Target, a relaxase/mobilization nuclease domain-containing protein from Oscillospiraceae: MAIISFTNYKRGQTTGCMGAVMRYTMQDKKTEFEGQKLITGINCQPESVYADFMTTKRLHHKTDGVLFYHMVQSFPKGEAVDPVAAHAAALKLAEYYEGYEVLVCTHTDREHIHSVRPDRAMRKAV

Starting design, a 63-residue minibinder: VSEPEFTVTMVLNPPPTTPREDARILRDGIEKNIEEVVSPYGFKAEMSREALEYLDELEAEDQ

This is the structural model for those sequences.
Amino acid sequence: MAIISFTNYKRGQTTGCMGAVMRYTMQDKKTEFEGQKLITGINCQPESVYADFMTTKRLHHKTDGVLFYHMVQSFPKGEAVDPVAAHAAALKLAEYYEGYEVLVCTHTDREHIHSVRPDRAMRKAV
Amino acid sequence: VSEPEFTVTMVLNPPPTTPREDARILRDGIEKNIEEVVSPYGFKAEMSREALEYLDELEAEDQ
């Protein structure tokens, strides 16, 4: 059973955090599975996703609120779920988020132990 | 809790919606994901307790 969670950024987000998450989630050796690249942009292009997000924020004069959401679906070992199918399911889920730009990335467990966390900015408790 | 075999991430840029509106939209989509979307792809999903609390906090942030 996949577990759906959010990274809690509600008081500590910056555009730098957003960029770091994008770079982390798009790591080539984590997102390639059996010759397929498991990275999809919805209303955005992965190759320019940071710029796309920033352009949209500027067009809408976004100055406050939540800069981005980071949703994670975690697939436990032993369920034999196909990562390509899980990726496709996430694209279907994204259809419910009309008007959002969405970067969908699927990470295999192969590099999990050596994963580099997004370079964190220094955070203070609110 | 445990090490996952793999993960699927979504990084979302909201349109000019409030966090309260986003919480409702995100919750509704996740509920449909659980109820309908995932089963043709061969798996089941559920929302973590932490995710439920996160969405509740977003929806309640009028203070």

The site spans the target's sheet and neighboring helices. The binder's first strand runs between target strands 69–75 and 101–107, and its second pairs with target Ala2 and Ile4. Its first helix lies along target residues 85–97, and its second covers target Phe6 and Tyr69. All structures and binding outcomes here are computational estimates, and none has been measured.

## Mutant 1: M10Q, E46R

Judged against the starting design, M10Q with E46R confers little change in predicted binding. Gln10 keeps the backbone hydrogen bond to target Met71 but loses methionine's contacts with target Leu93, Ala94 and Tyr97, at no evident net cost. Arg46 preserves the strand pairing with target Ala2 and Ile4. The starting design stays.

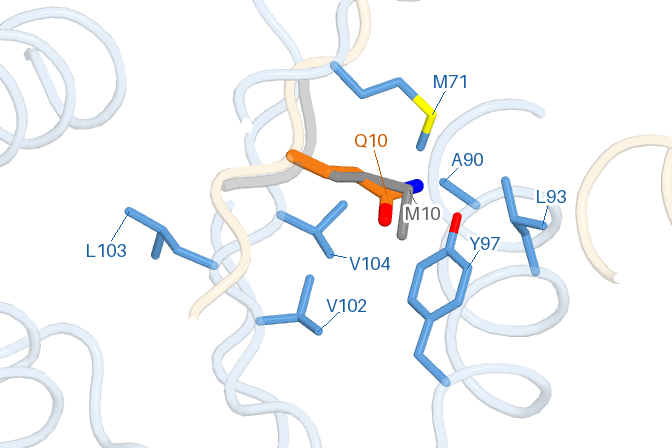
M10Q near target Met71, Val102 and Val104, with the old side chain gray, the new one orange and target residues blue. Each close-up shows one of several predicted models, with close polar atoms joined by dashes; the text follows the consensus of the predictions, so the two can differ.

## Mutant 2: N13K, T17I, Y54Q

The predicted effect of N13K, T17I and Y54Q is weaker binding than the best design so far. Lys13 loses asparagine's side-chain hydrogen bonds to target Phe53, Lys57 and Glu101, and may be repelled by that lysine. Gln54 trades ring contacts with target Phe6 and Tyr69 for hydrogen bonds to the target backbone, while Ile17 settles against target Tyr100. The changes at 13 and 54 are both plausible causes.

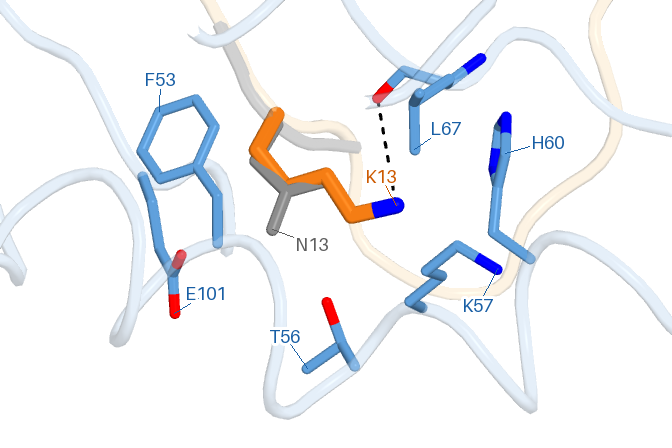
N13K near target Phe53, Lys57 and Glu101.

## Mutant 3: K44L, E46R, Y54F

Swapping in K44L, E46R and Y54F is expected to leave an about equally good binder. All three positions keep their contacts. Residues 44 and 46 hydrogen-bond to the target through their backbones, which probably explains their tolerance, and Phe54 covers the same surface without a hydroxyl. None is carried forward.

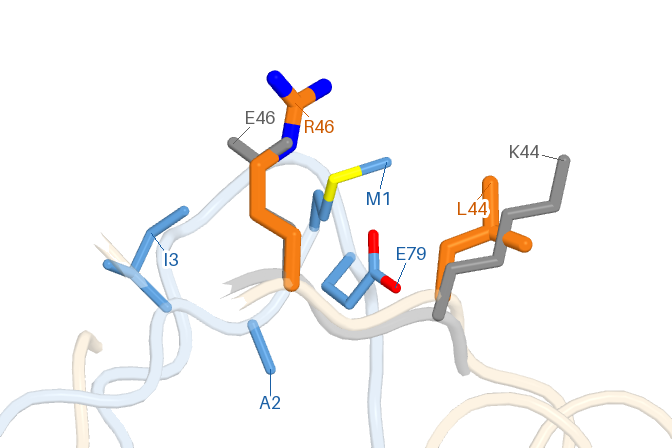
E46R and K44L beside target Met1, Ala2 and Ile3.

## Mutant 4: N33Y, Y54F

The N33Y, Y54F mutant is predicted to bind more strongly, and it becomes the best design so far. Asn33 touches only target Leu93. Tyr33 also reaches target Ile4 and Ala89 and hydrogen-bonds to target Gln73, suiting a greasy pocket with one polar partner. Phe54 loses contact with target Asn8. Since Y54F brings no gain in mutant 3, Tyr33 is the likelier contributor, though it is not tested alone.

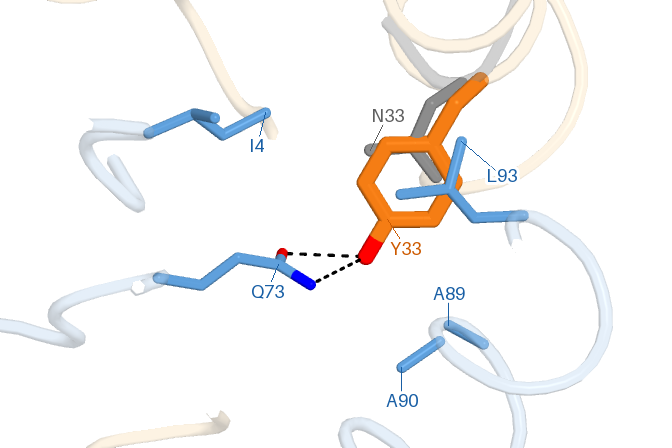
N33Y among target Ile4, Gln73, Ala89 and Leu93.

## Mutant 5: N13T, E57P

For N13T with E57P, predicted binding is down. The shorter Thr13 still touches target Phe53 and Lys57 but makes none of asparagine's side-chain hydrogen bonds. Position 57 has almost no target contact before or after, although proline could disrupt the binder's second helix.

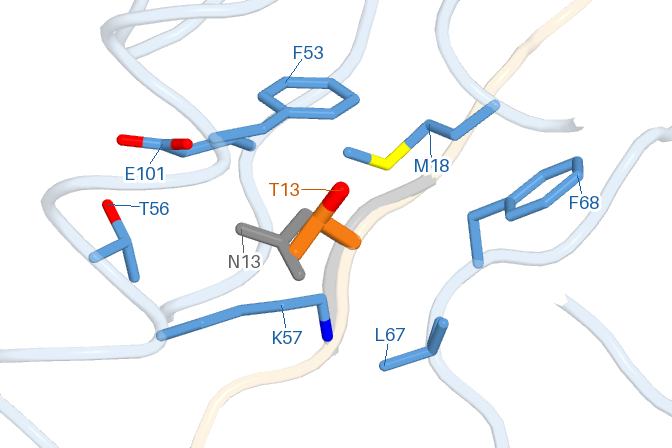
N13T near target Phe53, Lys57 and Glu101.

## Mutant 6: E5G, F43Y, L55K

Against the best design so far, E5G, F43Y and L55K confer greatly diminished predicted binding. Gly5 loses contact with target Lys77, and Lys55 gives up leucine's contact with target Phe6. Tyr43 keeps phenylalanine's neighbors, including target Phe75, Val81 and Ala86, but its hydroxyl gains no hydrogen bond to the target. Burying it may be costly, though all three substitutions could contribute.

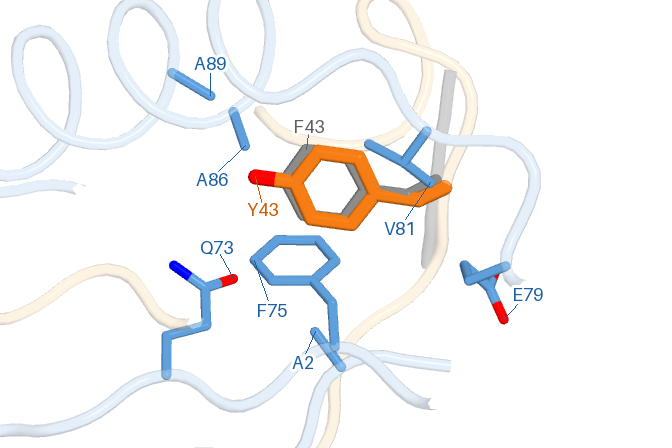
F43Y among target Phe75, Val81, Ala86 and Ala89.

## Mutant 7: N13Q, E57Q

With N13Q and E57Q, modelled target engagement is comparable to the best design so far, which is retained. Gln13 keeps the hydrogen bonds to target Phe53, Lys57 and Glu101 and also touches target Thr56. An amide can both donate and accept hydrogen bonds, which may be why it fits here. Gln57 remains peripheral.

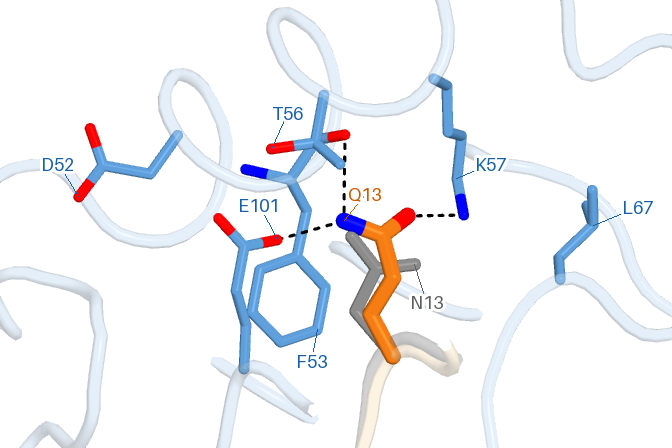
N13Q near target Phe53, Thr56, Lys57 and Glu101.

## Mutant 8: P14S, E46L

Introducing P14S and E46L leaves expected binding much as it was, and neither is kept. Ser14 exchanges proline's contact with target Tyr69 for a hydrogen bond to target Lys62, which the binder's loop backbone now also engages. Leu46, like arginine, preserves the strand pairing.

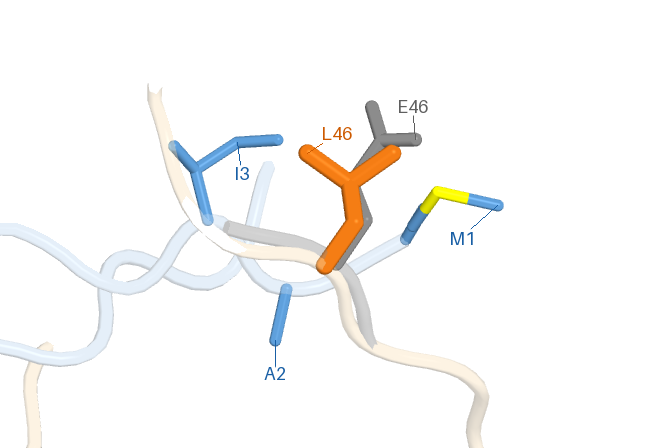
E46L beside target Met1, Ala2 and Ile3.

## Mutant 9: F43D, A51R

The F43D, A51R mutant is predicted to bind far more weakly. Asp43 loses all of phenylalanine's steady contacts, as might be expected of a small charged group at a hydrophobic pocket. Arg51 touches target Ile3 and Ser5, losing alanine's contact with target Phe6. The vacated pocket is the more obvious suspect.

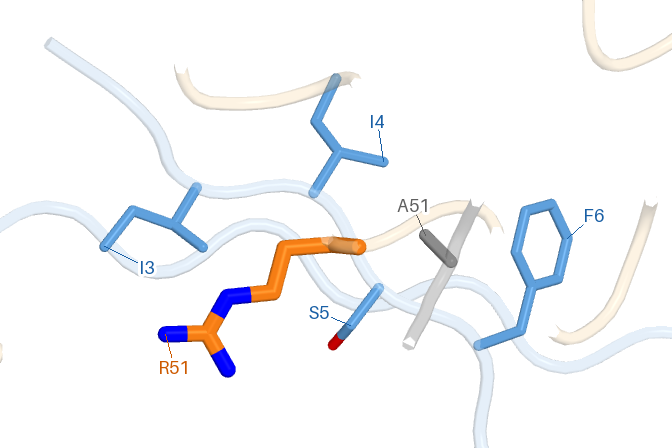
A51R near target Ile3, Ser5 and Phe6.

## Mutant 10: V8L, D22F

For V8L with D22F, computed binding falls. Leu8 reaches target Ala90 and Val104 but loses valine's contact with target Phe75. Phe22 lies against target Tyr69 and Tyr100 but cannot hydrogen-bond to them as aspartate does. The added hydrophobic contact apparently fails to repay these losses.

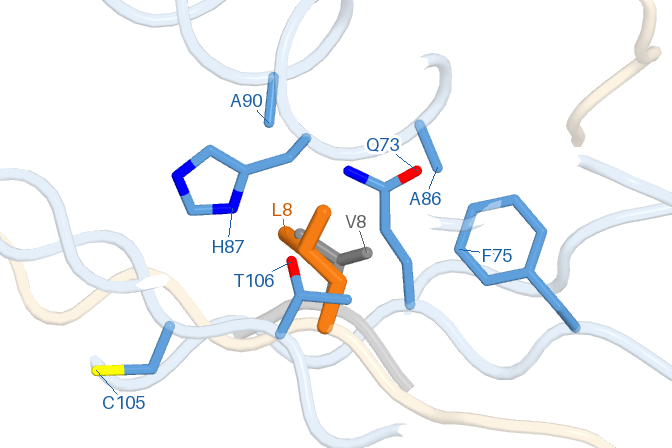
V8L among target Phe75, Ala86, Ala90 and Thr106.

## Mutant 11: P14I, P16S

Relative to the best design so far, P14I and P16S confer diminished predicted binding. Ile14 still touches target Tyr69 and Tyr100, while Ser16 swaps proline's contact with target His60 for a backbone hydrogen bond to target Lys62. Binder Leu12 and Pro15 each lose a contact, so removing two prolines may loosen this loop.

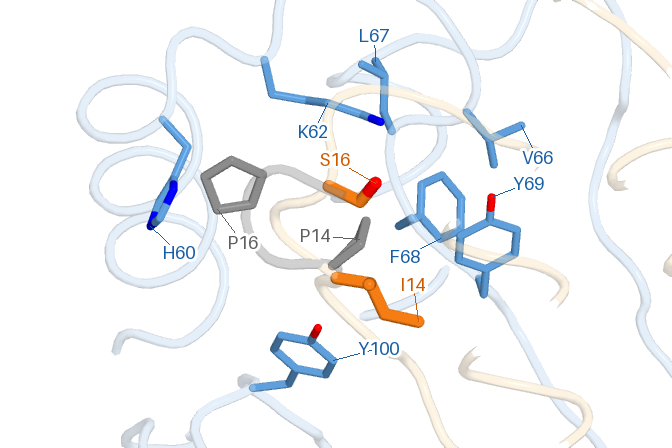
P14I and P16S near target His60, Lys62, Tyr69 and Tyr100.

## Mutant 12: Y33F, E46P, F54Y

The modelled effect of Y33F, E46P and F54Y is reduced target engagement. Phe33 occupies the same pocket but loses the hydrogen bond to target Gln73. Pro46, lacking a backbone NH, no longer pairs with target Ala2. Tyr54 regains contact with target Asn8. Either missing hydrogen bond could explain the decline.

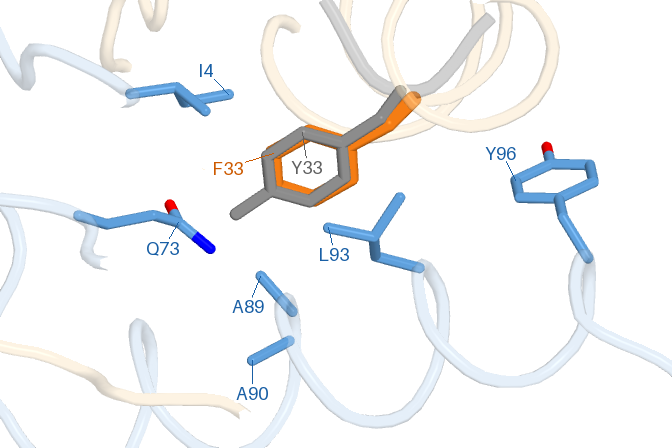
Y33F among target Ile4, Gln73, Ala89 and Leu93.

## Mutant 13: M10I, L12I

Swapping in M10I and L12I is expected to leave a weaker binder. Of methionine's partners, Ile10 keeps only target Met71, while Ile12 keeps all of leucine's. Because Gln10 is tolerated in mutant 1, the loss may involve target Val102 and Val104, which glutamine still reaches, or a poor fit of the β-branched side chains.

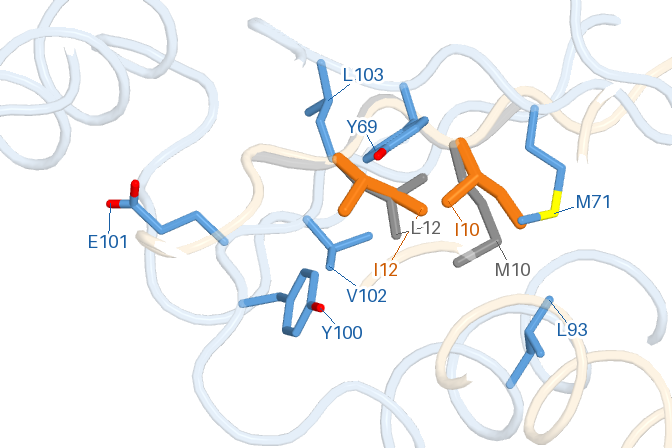
M10I and L12I near target Tyr69, Met71, Tyr100 and Val102.

## Mutant 14: T9Q, F43S, S48Q

The T9Q, F43S, S48Q mutant binds more weakly in the prediction. Gln9 adds contacts, including a hydrogen bond to target His70. However, Ser43 leaves the pocket by target Phe75 and Val81, and Gln48 loses serine's hydrogen bonds to target Ile4 and Ser5. These losses could mask any benefit from Gln9.

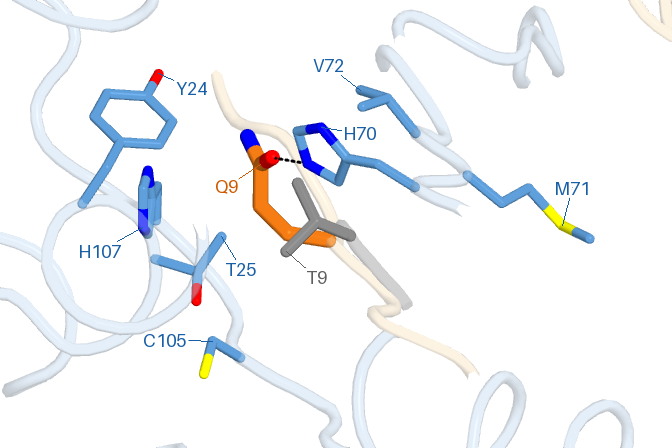
T9Q near target Thr25, His70, Val72 and His107.

## Mutant 15: V11I, K32R, E61M

For V11I, K32R and E61M, predicted binding is up, making this the best design so far. Ile11 keeps its backbone pairing with target Leu103, and its extra carbon brings contacts with target Val21 and His70. Arg32 rests against target Tyr96 as lysine does. Met61 loses a salt bridge to target Lys10 and makes no steady contact. Closer packing at 11 is a plausible explanation, but no mutant isolates it.

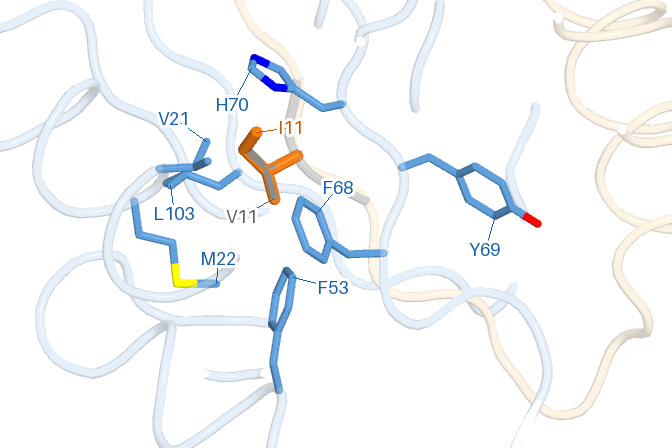
V11I near target Val21, His70 and Leu103.

## Mutant 16: D22Y, F43L, Q63K

Judged against the best design so far, D22Y, F43L and Q63K confer much weaker predicted binding. Tyr22 replaces aspartate's hydrogen bonds to target Tyr69 and Tyr100 with one to target Lys62. Leu43 no longer reaches target Ala2 or Ala89, suggesting that it underfills the pocket. Position 63 has no steady contact either way.

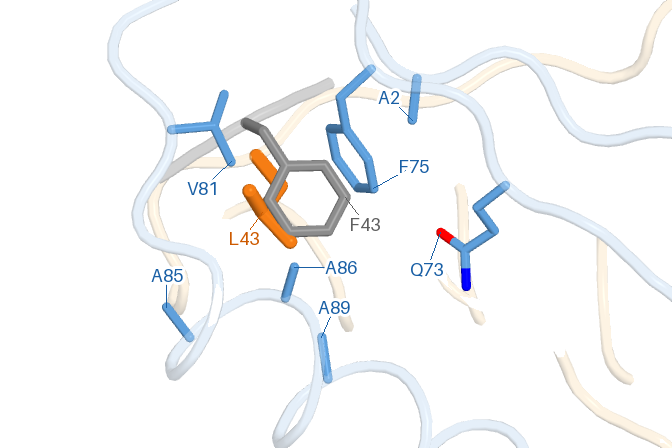
F43L among target Ala2, Phe75, Val81, Ala86 and Ala89.

## Mutant 17: T7Y, V8Y

With T7Y and V8Y, modelled target engagement is reduced. Tyr7 keeps threonine's contacts and adds packing against target His107. Tyr8 gains a hydrogen bond to target Gln73 but loses target Phe75 and Ala86, and binder Phe43 also loses that alanine. As with leucine, a larger residue at 8 may crowd the site.

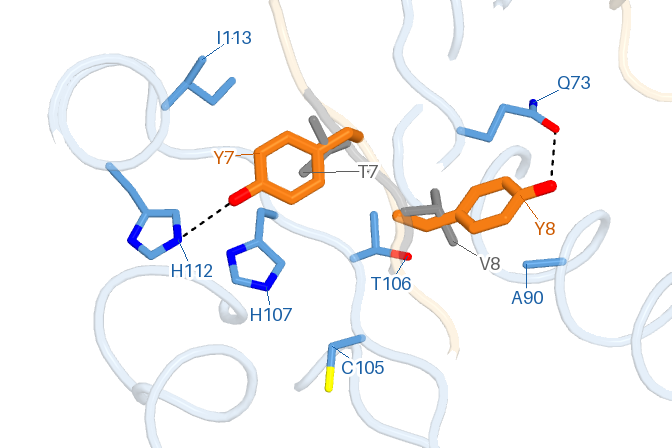
V8Y and T7Y near target Gln73, Thr106 and His107.

## What the target favors

The best design overall is mutant 15, carrying V11I, K32R, N33Y, Y54F and E61M. It is predicted to bind far better than the starting design, with a confidently modelled interface.

Final design: VSEPEFTVTMILNPPPTTPREDARILRDGIERYIEEVVSPYGFKAEMSREALEFLDELEAMDQ

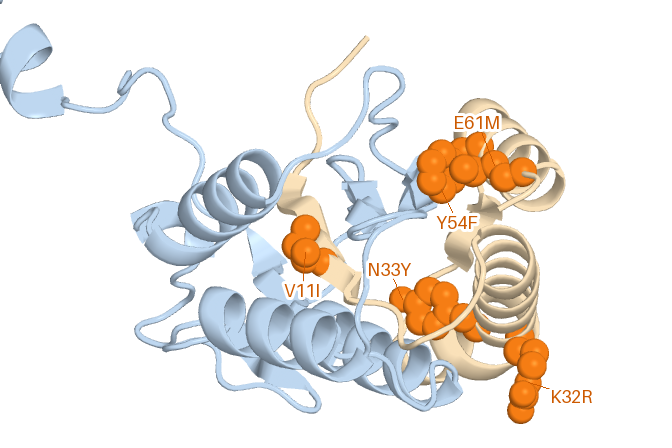
The final complex, with the target pale blue, the binder pale orange and side chains that differ from the start as orange spheres.

Every mutant combines substitutions, so preferences at single positions are inferences. The predictions favor a binder that pairs with the target's strands through residues 5–13 and 44–48. Along the first stretch, they favor compact valine at 8, an unbranched side chain at 10, isoleucine at 11 and an amide at 13. Elsewhere they favor aspartate at 22 for the two target tyrosines, tyrosine at 33 to fill its pocket and reach target Gln73, and an aromatic ring at 54. Phenylalanine is preferred at 43, where all four replacements accompany weaker predicted binding.

Binder positions 44 and 46 tolerate different side chains as long as the backbone pairing survives. The predictions argue against bulk at 8, aromatics at 22, proline at 46 or 57, removing both prolines at 14 and 16, and giving up Ser48's hydrogen bonds or the contacts of Ala51 and Leu55 with target Phe6.